The target was a four helix bundle protein from Psychroflexus, or possibly one domain of it. Its site was a mostly helical surface where aliphatic and aromatic side chains lay among polar and charged ones.

Target sequence: MLEKELKKKIRFLYIALGSNTEIETQLIIAKNLKYLTGNQFQDLEKHNQLIGKQLINLIRHFENKNKG

Starting design, an 88-residue minibinder: SSPSLAYAIVYAIAAYGLRKNPGEAKKIAKLIDDDDIVFKKLKKLLVKELKEFGMSKKEIKEMKKQFKEAFKNPLMRLMLKILVKVNA

Predicted starting complex, target first:
């Protein structure tokens, strides 16, 4: 039961990481369509990149617990 | 629980839910300047996706709190609105 809950969280985090990657592309599209100023794009891109790094670290953390 | 991690989950689930529900994304996009409606519709979509992922009631309550905080931040609100527009 605990192992199934942990695997579910890991699967959820991988979906979030995939969405994080897709959001990078969506931000570029939004900039090109002029939904964003250059400064707004830079701020959102930096924030999304930070989030991606944190998701990777969290996935690694839970994967280590799952192997234990 | 880091605020950056909570924002990551909020944005990822919103993007995922909007992509899965392009009709809903189009409805929200038509009302994009009505922050109350955008908030309510995105929250409903977020909760639906969290339930489908099997999140507990406690985890969903926490994510709703984090979504509310994200939506108060102008830059984070802009991010959510961009996700609506691109998936519409």
């Amino acid at each position: 039961m605990l192992e199934k809950e942990l695997k579910k969280k890991i699967r959820f985090l991988y979906i979030a990481l995939g969405s994080n990657t897709e959001i990078e592309t969506q931000l570029i599209i939004a900039k090109n369509l002029k939904y964003l100023t250059g400064n707004q794009f830079q701020d959102l891109e930096k924030h999304n990149q930070l989030i991606g790094k944190q998701l990777i670290n969290l996935i690694r953390h839970f994967e280590n617990k799952n192997k234990g | 629980s880091s605020p950056s991690l909570a924002y990551a989950i909020v944005y990822a689930i919103a993007a995922y839910g909007l992509r899965k529900n392009p009709g809903e994304a189009k409805k929200i996009a038509k009302l994009i300047d009505d922050d109350d409606i955008v908030f309510k519709k995105l929250k409903k979509l977020l909760v639906k996706e969290l339930k489908e992922f099997g999140m507990s009631k406690k985890e969903i309550k926490e994510m709703k709190k984090q979504f509310k905080e994200a939506f108060k931040n102008p830059l984070m609100r802009l991010m959510l609105k961009i996700l609506v527009k691109v998936n519409a």

However plausible they look, all structures and binding effects here were computed, not measured.

At the start, binder helix 1 lay across target F12, A16, I23 and I51, while helix 3 and the following loop also met target F12. Helix 5 covered the patch around target L27, A30, Y35, L36 and L44. Each trial was made on the best design so far, the incumbent.

## Trial 1: A8T, I13K, R19K, F53I

For these four changes, predicted binding was lower, and the binder could not be placed reliably. Previously, binder A8 had touched target I51 and L55, binder I13 and F53 had met target F12, and binder R19 had paired with target E22. A lysine beside that phenyl ring may have been costly, but no change was isolated.

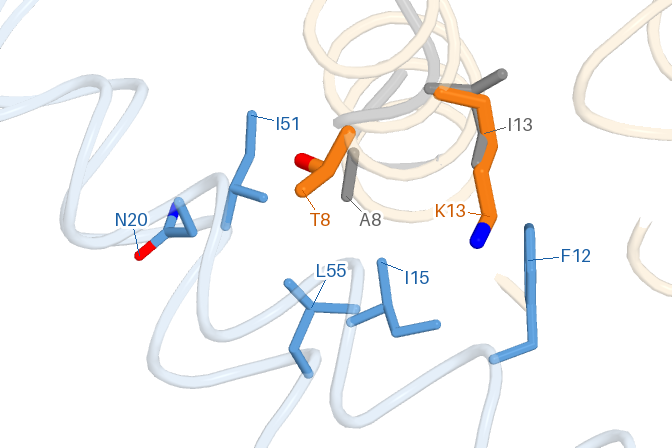
A8T and I13K laid onto the earlier pose near target F12, I51 and L55, with old side chains gray, new ones orange and target residues blue. The close-ups each come from a single predicted structure, whose polar contacts are dashed; the text counts only contacts that most of the models share.

## Trial 2: L75I

Predicted binding by the L75I variant trailed that of the incumbent. This helix 5 leucine had rested against target D43 and L44, and the variant had no dependable pose. Isoleucine is similarly hydrophobic but branches nearer the backbone, so shape probably mattered.

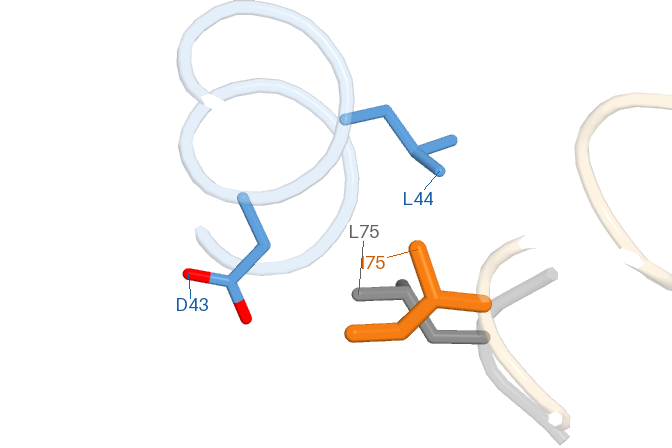
L75I beside target D43 and L44.

## Trial 3: V86Q

Computed for V86Q: weaker binding to the target. The valine, near the end of helix 5, had contacted target Q26 and A30. Glutamine is longer and polar, and may have suited that spot poorly, although the variant's placement was too uncertain to tell.

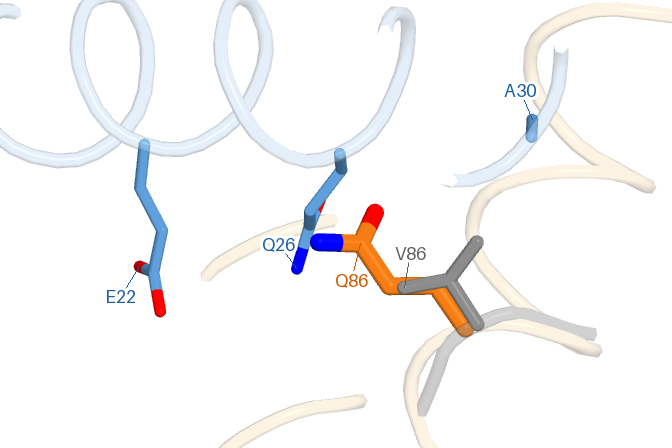
V86Q laid onto the earlier pose, with target E22, Q26 and A30.

## Trial 4: I13F

Engineered into the incumbent, I13F greatly tightened predicted binding, and it was carried forward. Both side chains reached from helix 1 to target F12, but phenylalanine plausibly offered a broader, aromatic surface to that ring.

The interface also shifted elsewhere. Binder Y11 gained a hydrogen bond to target H47, and binder M79 reached target N48. Binder A8 and A15 lost target I51 and I23 respectively, and the backbone hydrogen bond from binder A12 to target S19 disappeared. The benefit may therefore not have been purely local.

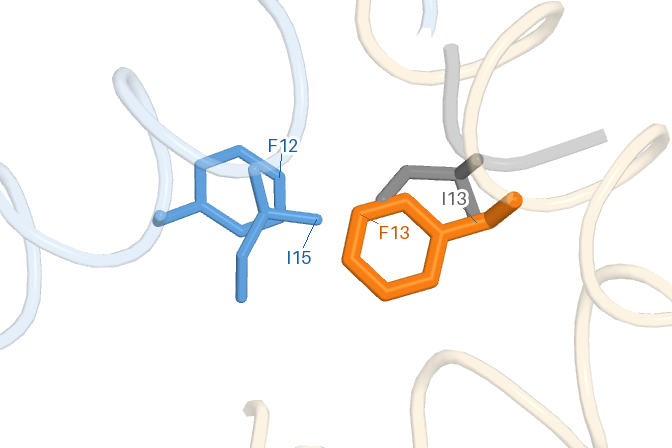
I13F with target F12 and I15.

## Trial 5: A12T, R19S, V86A, N87R

For this set, modelled binding was much lower, with no trustworthy pose. Binder A12 had sat against target A16, and binder N87 had grazed target Q26. Serine could not keep the salt bridge from binder R19 to target E22, and alanine offered less surface than valine to target Q26, A30 and Y35. Any of the four could have contributed.

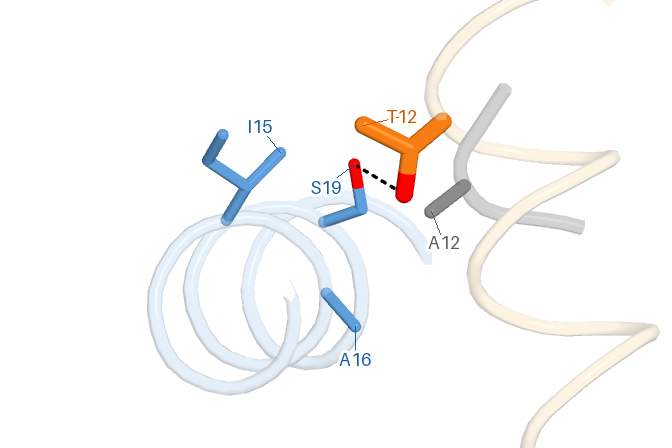
A12T near target I15, A16 and S19.

## Trial 6: V86S

Binding by the V86S variant was predicted to fall far behind the incumbent's. The valine had been nestled among target Q26, A30 and Y35, and with serine the binder's position became uncertain. A small hydroxyl side chain probably could not replace that nonpolar packing.

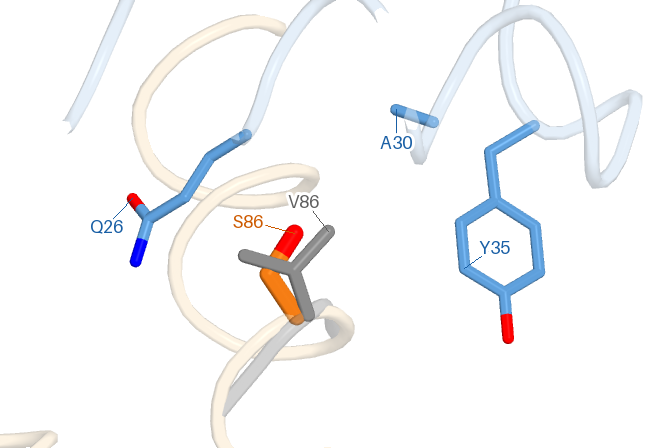
V86S superimposed on the earlier pose, among target Q26, A30 and Y35.

## Trial 7: Y7Q, I9Y, F13N, R19H

Computed for these helix 1 changes: much weaker binding. Binder position 7 lost target H47 and position 13 lost target F12, although the new binder Y9 reached that ring. Binder H19 hydrogen-bonded to target E22 in place of the salt bridge, and binder Y11 lost its hydrogen bond to target H47. New contacts with target I23 and Q26 apparently did not compensate.

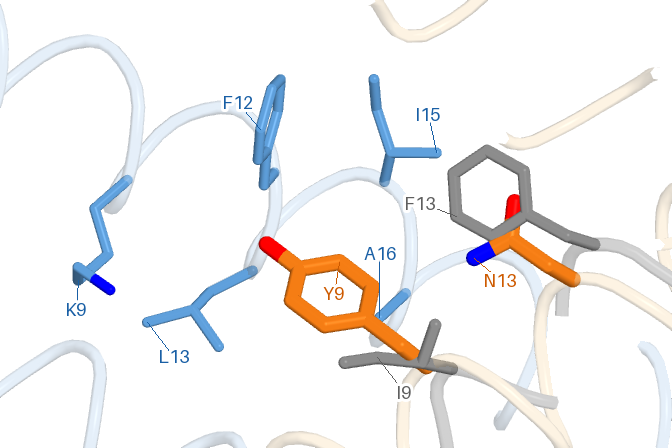
I9Y and F13N around target F12, L13 and A16.

## Trial 8: Y11M

Introduced into the incumbent, Y11M sharply loosened predicted binding. The tyrosine had lain against target H47 and I51 and hydrogen-bonded to the histidine, whereas methionine only brushed target I23. Nearby contacts shifted too, with binder A15 gaining target I23 and binder M79 losing it. A flexible side chain probably could not stand in for the ring in this setting.

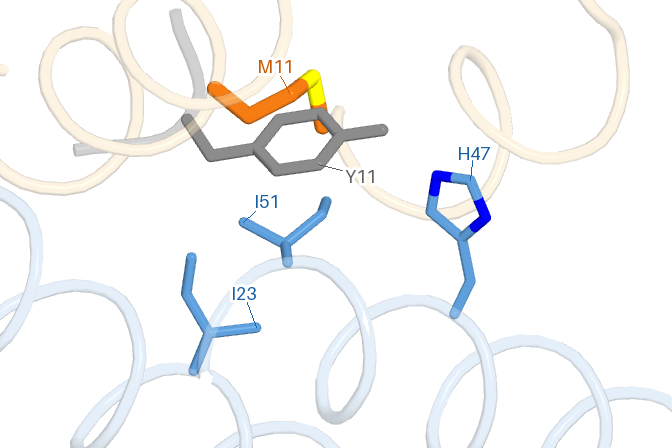
Y11M with target I23, H47 and I51.

## Trial 9: M79F

For M79F, expected binding was far lower, and no reliable complex emerged. From helix 5, the methionine had reached target I23, L27, L44 and N48. Its unbranched chain could bend to fit among them, which a rigid ring presumably could not.

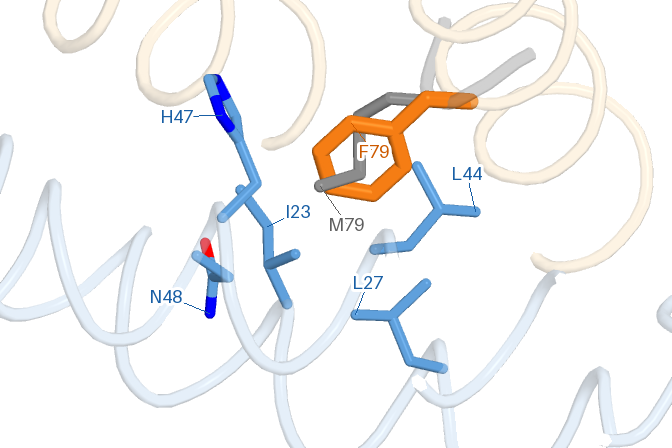
M79F among target I23, L27, L44 and N48.

## Trial 10: L83E

Modelled binding by the L83E variant lagged far behind the incumbent's. The leucine had covered target I23, and the variant could not be positioned with confidence. The likely cost was putting a carboxylate, which prefers water, against a hydrophobic side chain.

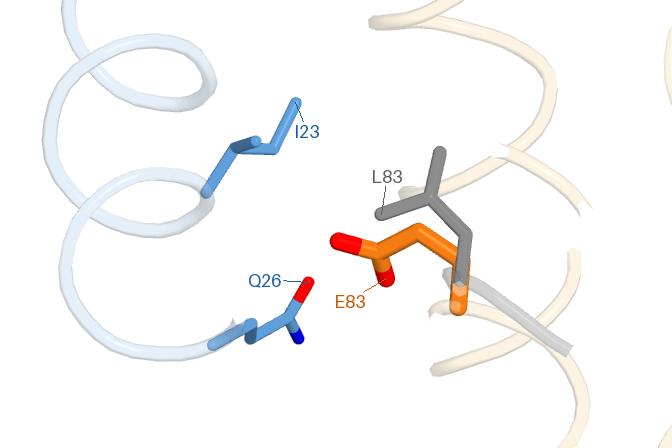
L83E laid onto the earlier pose beside target I23 and Q26.

## Trial 11: L5M, F13Y, Y16F, L83N

Computed for this combination: far weaker binding, with an unresolved pose. Binder L5, F13 and L83 had contacted target L58, F12 and I23 respectively, while binder Y16 had no consistent partner in the incumbent. Added polarity at binder positions 13 and 83 may have hurt, but the effects could not be separated.

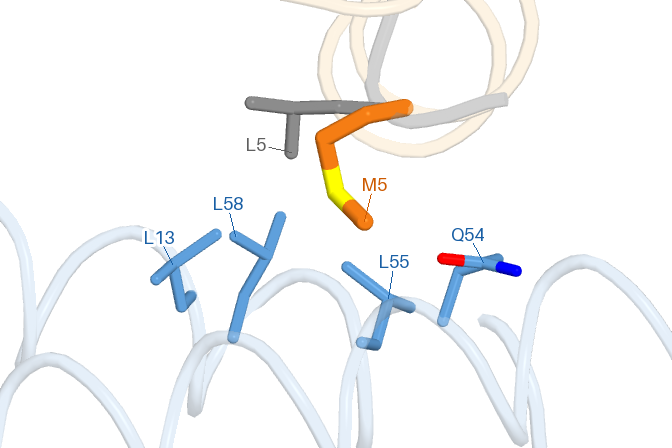
L5M near target L13, Q54, L55 and L58.

## Trial 12: V86L

Built into the incumbent, V86L greatly weakened predicted binding. Leucine still met target Q26 and Y35 but lost target A30. Binder Y11 also lost its packing against target H47, and binder M79 its contact with target N48. Hydrophobicity alone seemed insufficient here without valine's compact shape.

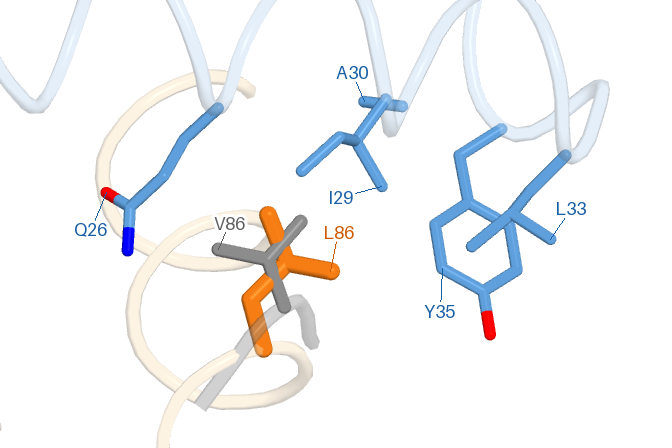
V86L with target Q26, A30 and Y35.

## Trial 13: M55I

For M55I, computed binding was much lower. This loop position touched target F12 before and after, so the local contact did not explain the drop. Elsewhere, the binder gained contacts with target F12, S19 and I23, but lost the hydrogen bond to target H47 and packing against target N48 and L55. The branched residue may have nudged the whole binder.

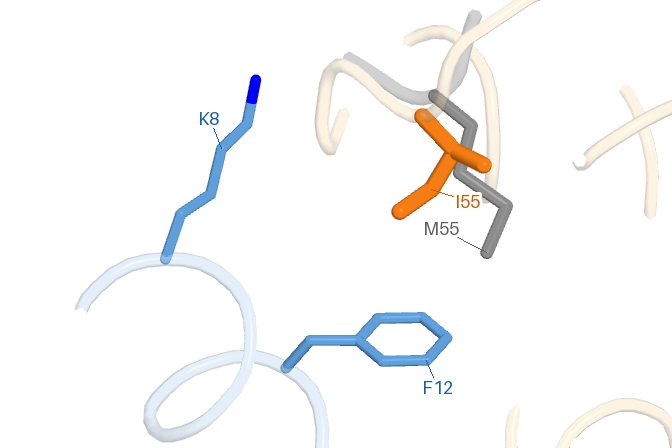
M55I beside target K8 and F12.

## Trial 14: V86Y

Predicted binding by the V86Y variant trailed the incumbent's by a wide margin, and its placement was unreliable. Tyrosine was probably too bulky for the space that valine had occupied between target Q26, A30 and Y35, even with an aromatic neighbour on offer.

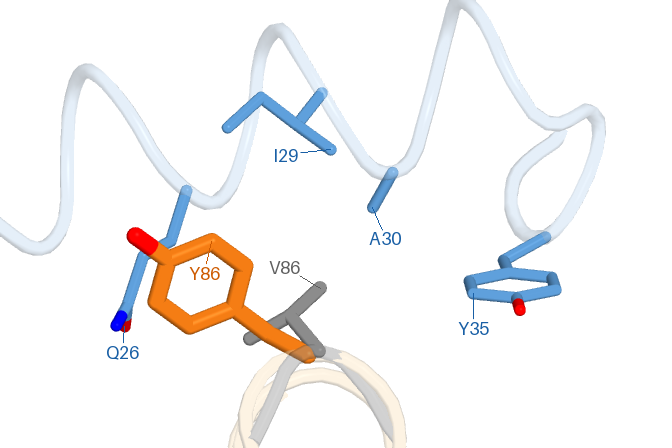
V86Y overlaid on the earlier pose, with target Q26, I29, A30 and Y35.

## Trial 15: L78F

Computed for L78F: much weaker binding. This helix 5 leucine had fitted against target L36, Q40 and L44, and the variant gave no dependable arrangement. As at binder position 79, a ring seemed to disturb an aliphatic fit.

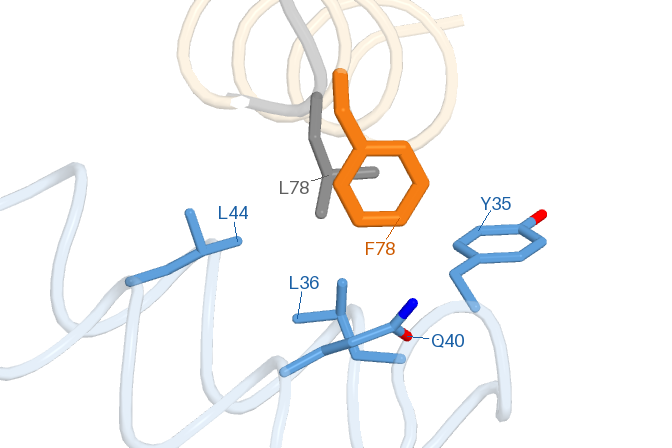
L78F near target Y35, L36, Q40 and L44.

## Trial 16: Y16K

Engineered into the incumbent, Y16K strongly tightened predicted binding, and it was kept alongside I13F. Neither residue at this helix 1 position held a persistent target contact, and binder F13 even lost its packing with target F12, so the contacts did not explain the gain. Longer-range attraction between the lysine and target E22 was one possibility.

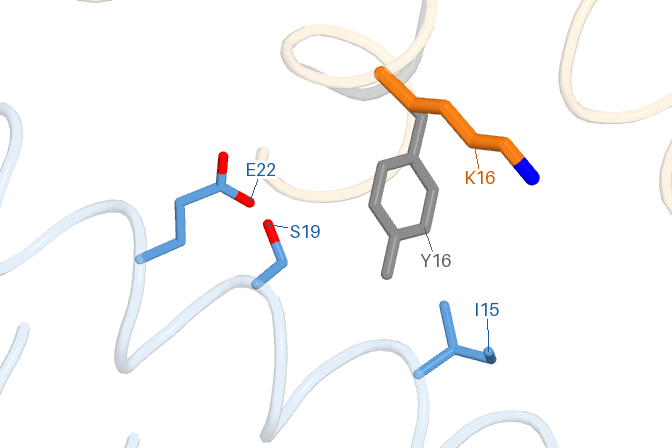
Y16K with target I15, S19 and E22.

## Trial 17: A8G, Y11V, A12L, A14V

For these helix 1 changes, predicted binding was higher, and all four were carried forward. Where binder A12 had only skimmed target A16 and S19, leucine settled against target A16, S19, N20 and I23, with a backbone hydrogen bond to that serine. Binder G8 gave up target L55, binder V11 lost the tyrosine's contacts with target H47 and I51, and position 14 still had no regular partner.

Binder L5 gained target I51 and Q54, and binder I9 gained target F12, while the salt bridge to target E22 was lost. Smaller residues at 8 and 11 may have let the helix reseat around the leucine. That would explain why losing the tyrosine was tolerated here but not in Y11M, though no single change could be credited.

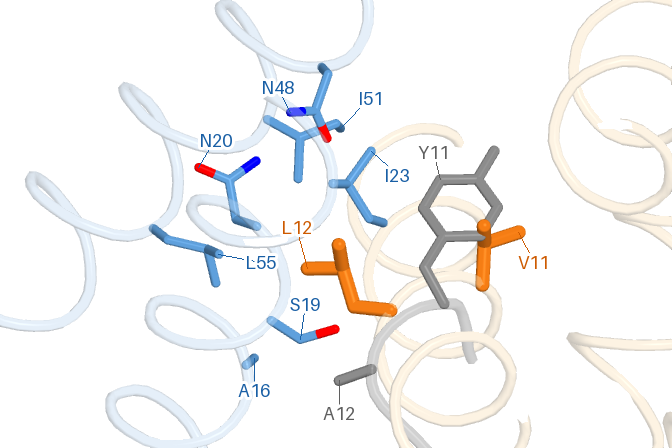
A12L and Y11V with target A16, S19, N20, I23 and I51.

## Trial 18: I32L

Modelled binding by the I32L variant resembled that of the incumbent, and the change was not kept. Neither side chain engaged the target from this binder loop, which probably explained why a conservative swap mattered so little.

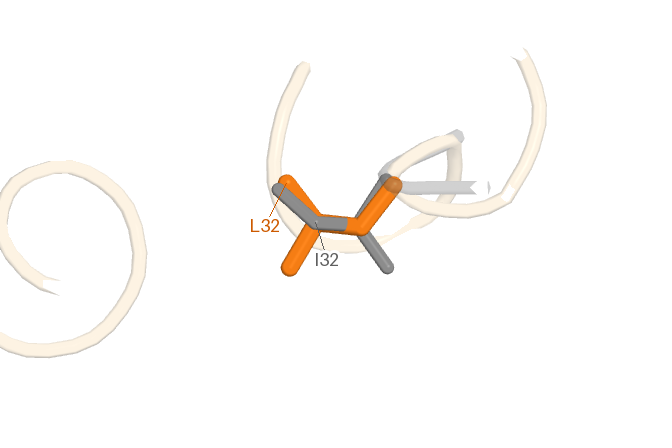
I32L, with no target residue near enough to draw.

## Trial 19: V86N

Computed for V86N: far weaker binding. Asparagine hydrogen-bonded to the backbone of target Q26 but gave up valine's packing with target Q26, A30 and Y35. Binder I82 picked up target A30, and binder R19 traded target S19 for a salt bridge to target E22. These gains apparently did not repay the lost nonpolar fit.

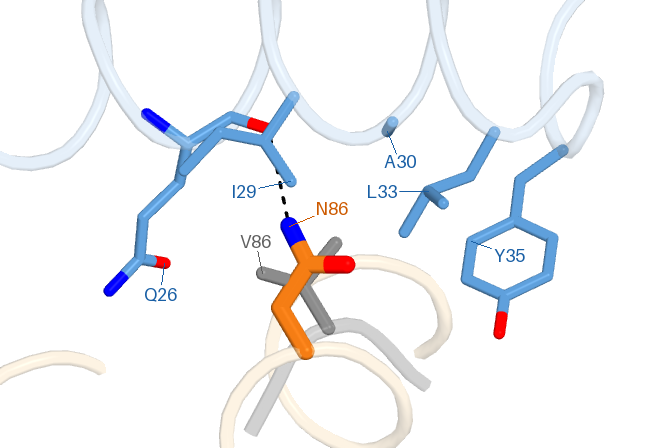
V86N beside target Q26, A30 and Y35.

## The best design and what the target favored

The best design came from trial 17 and was predicted to bind far better than the start. It carried A8G, Y11V, A12L, I13F, A14V and Y16K.

Final sequence: SSPSLAYGIVVLFVAKGLRKNPGEAKKIAKLIDDDDIVFKKLKKLLVKELKEFGMSKKEIKEMKKQFKEAFKNPLMRLMLKILVKVNA

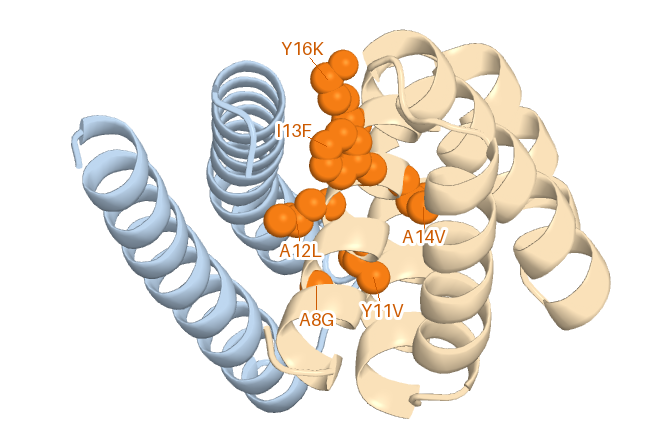
The whole final complex, with the target pale blue, the binder pale orange and side chains that differ from the start as orange spheres.

The predictions favored a closely fitted, largely hydrophobic interface. In the confident final model, binder I9, F13, F53 and M55 surrounded target F12, with the F13 contact present again. Binder L12 covered the surface from target A16 to I23, and binder L5 met target I51. Binder R19 hydrogen-bonded to target S19 and Q26, and binder N87 also bonded to that glutamine. On helix 1, phenylalanine at 13 and lysine at 16 were each favored as single changes, whereas leucine at 12 was supported only together with G8, V11 and V14.

On binder helix 5, the predictions favored the original nonpolar shapes: leucine at 75, 78 and 83, flexible methionine at 79, and compact valine at 86. They argued against rings at 78 or 79, a negative charge at 83, isoleucine at 55 or 75, and swapping Y11 for methionine alone. At 86, every replacement tried, whether smaller, larger or more polar, gave a design expected to bind more weakly.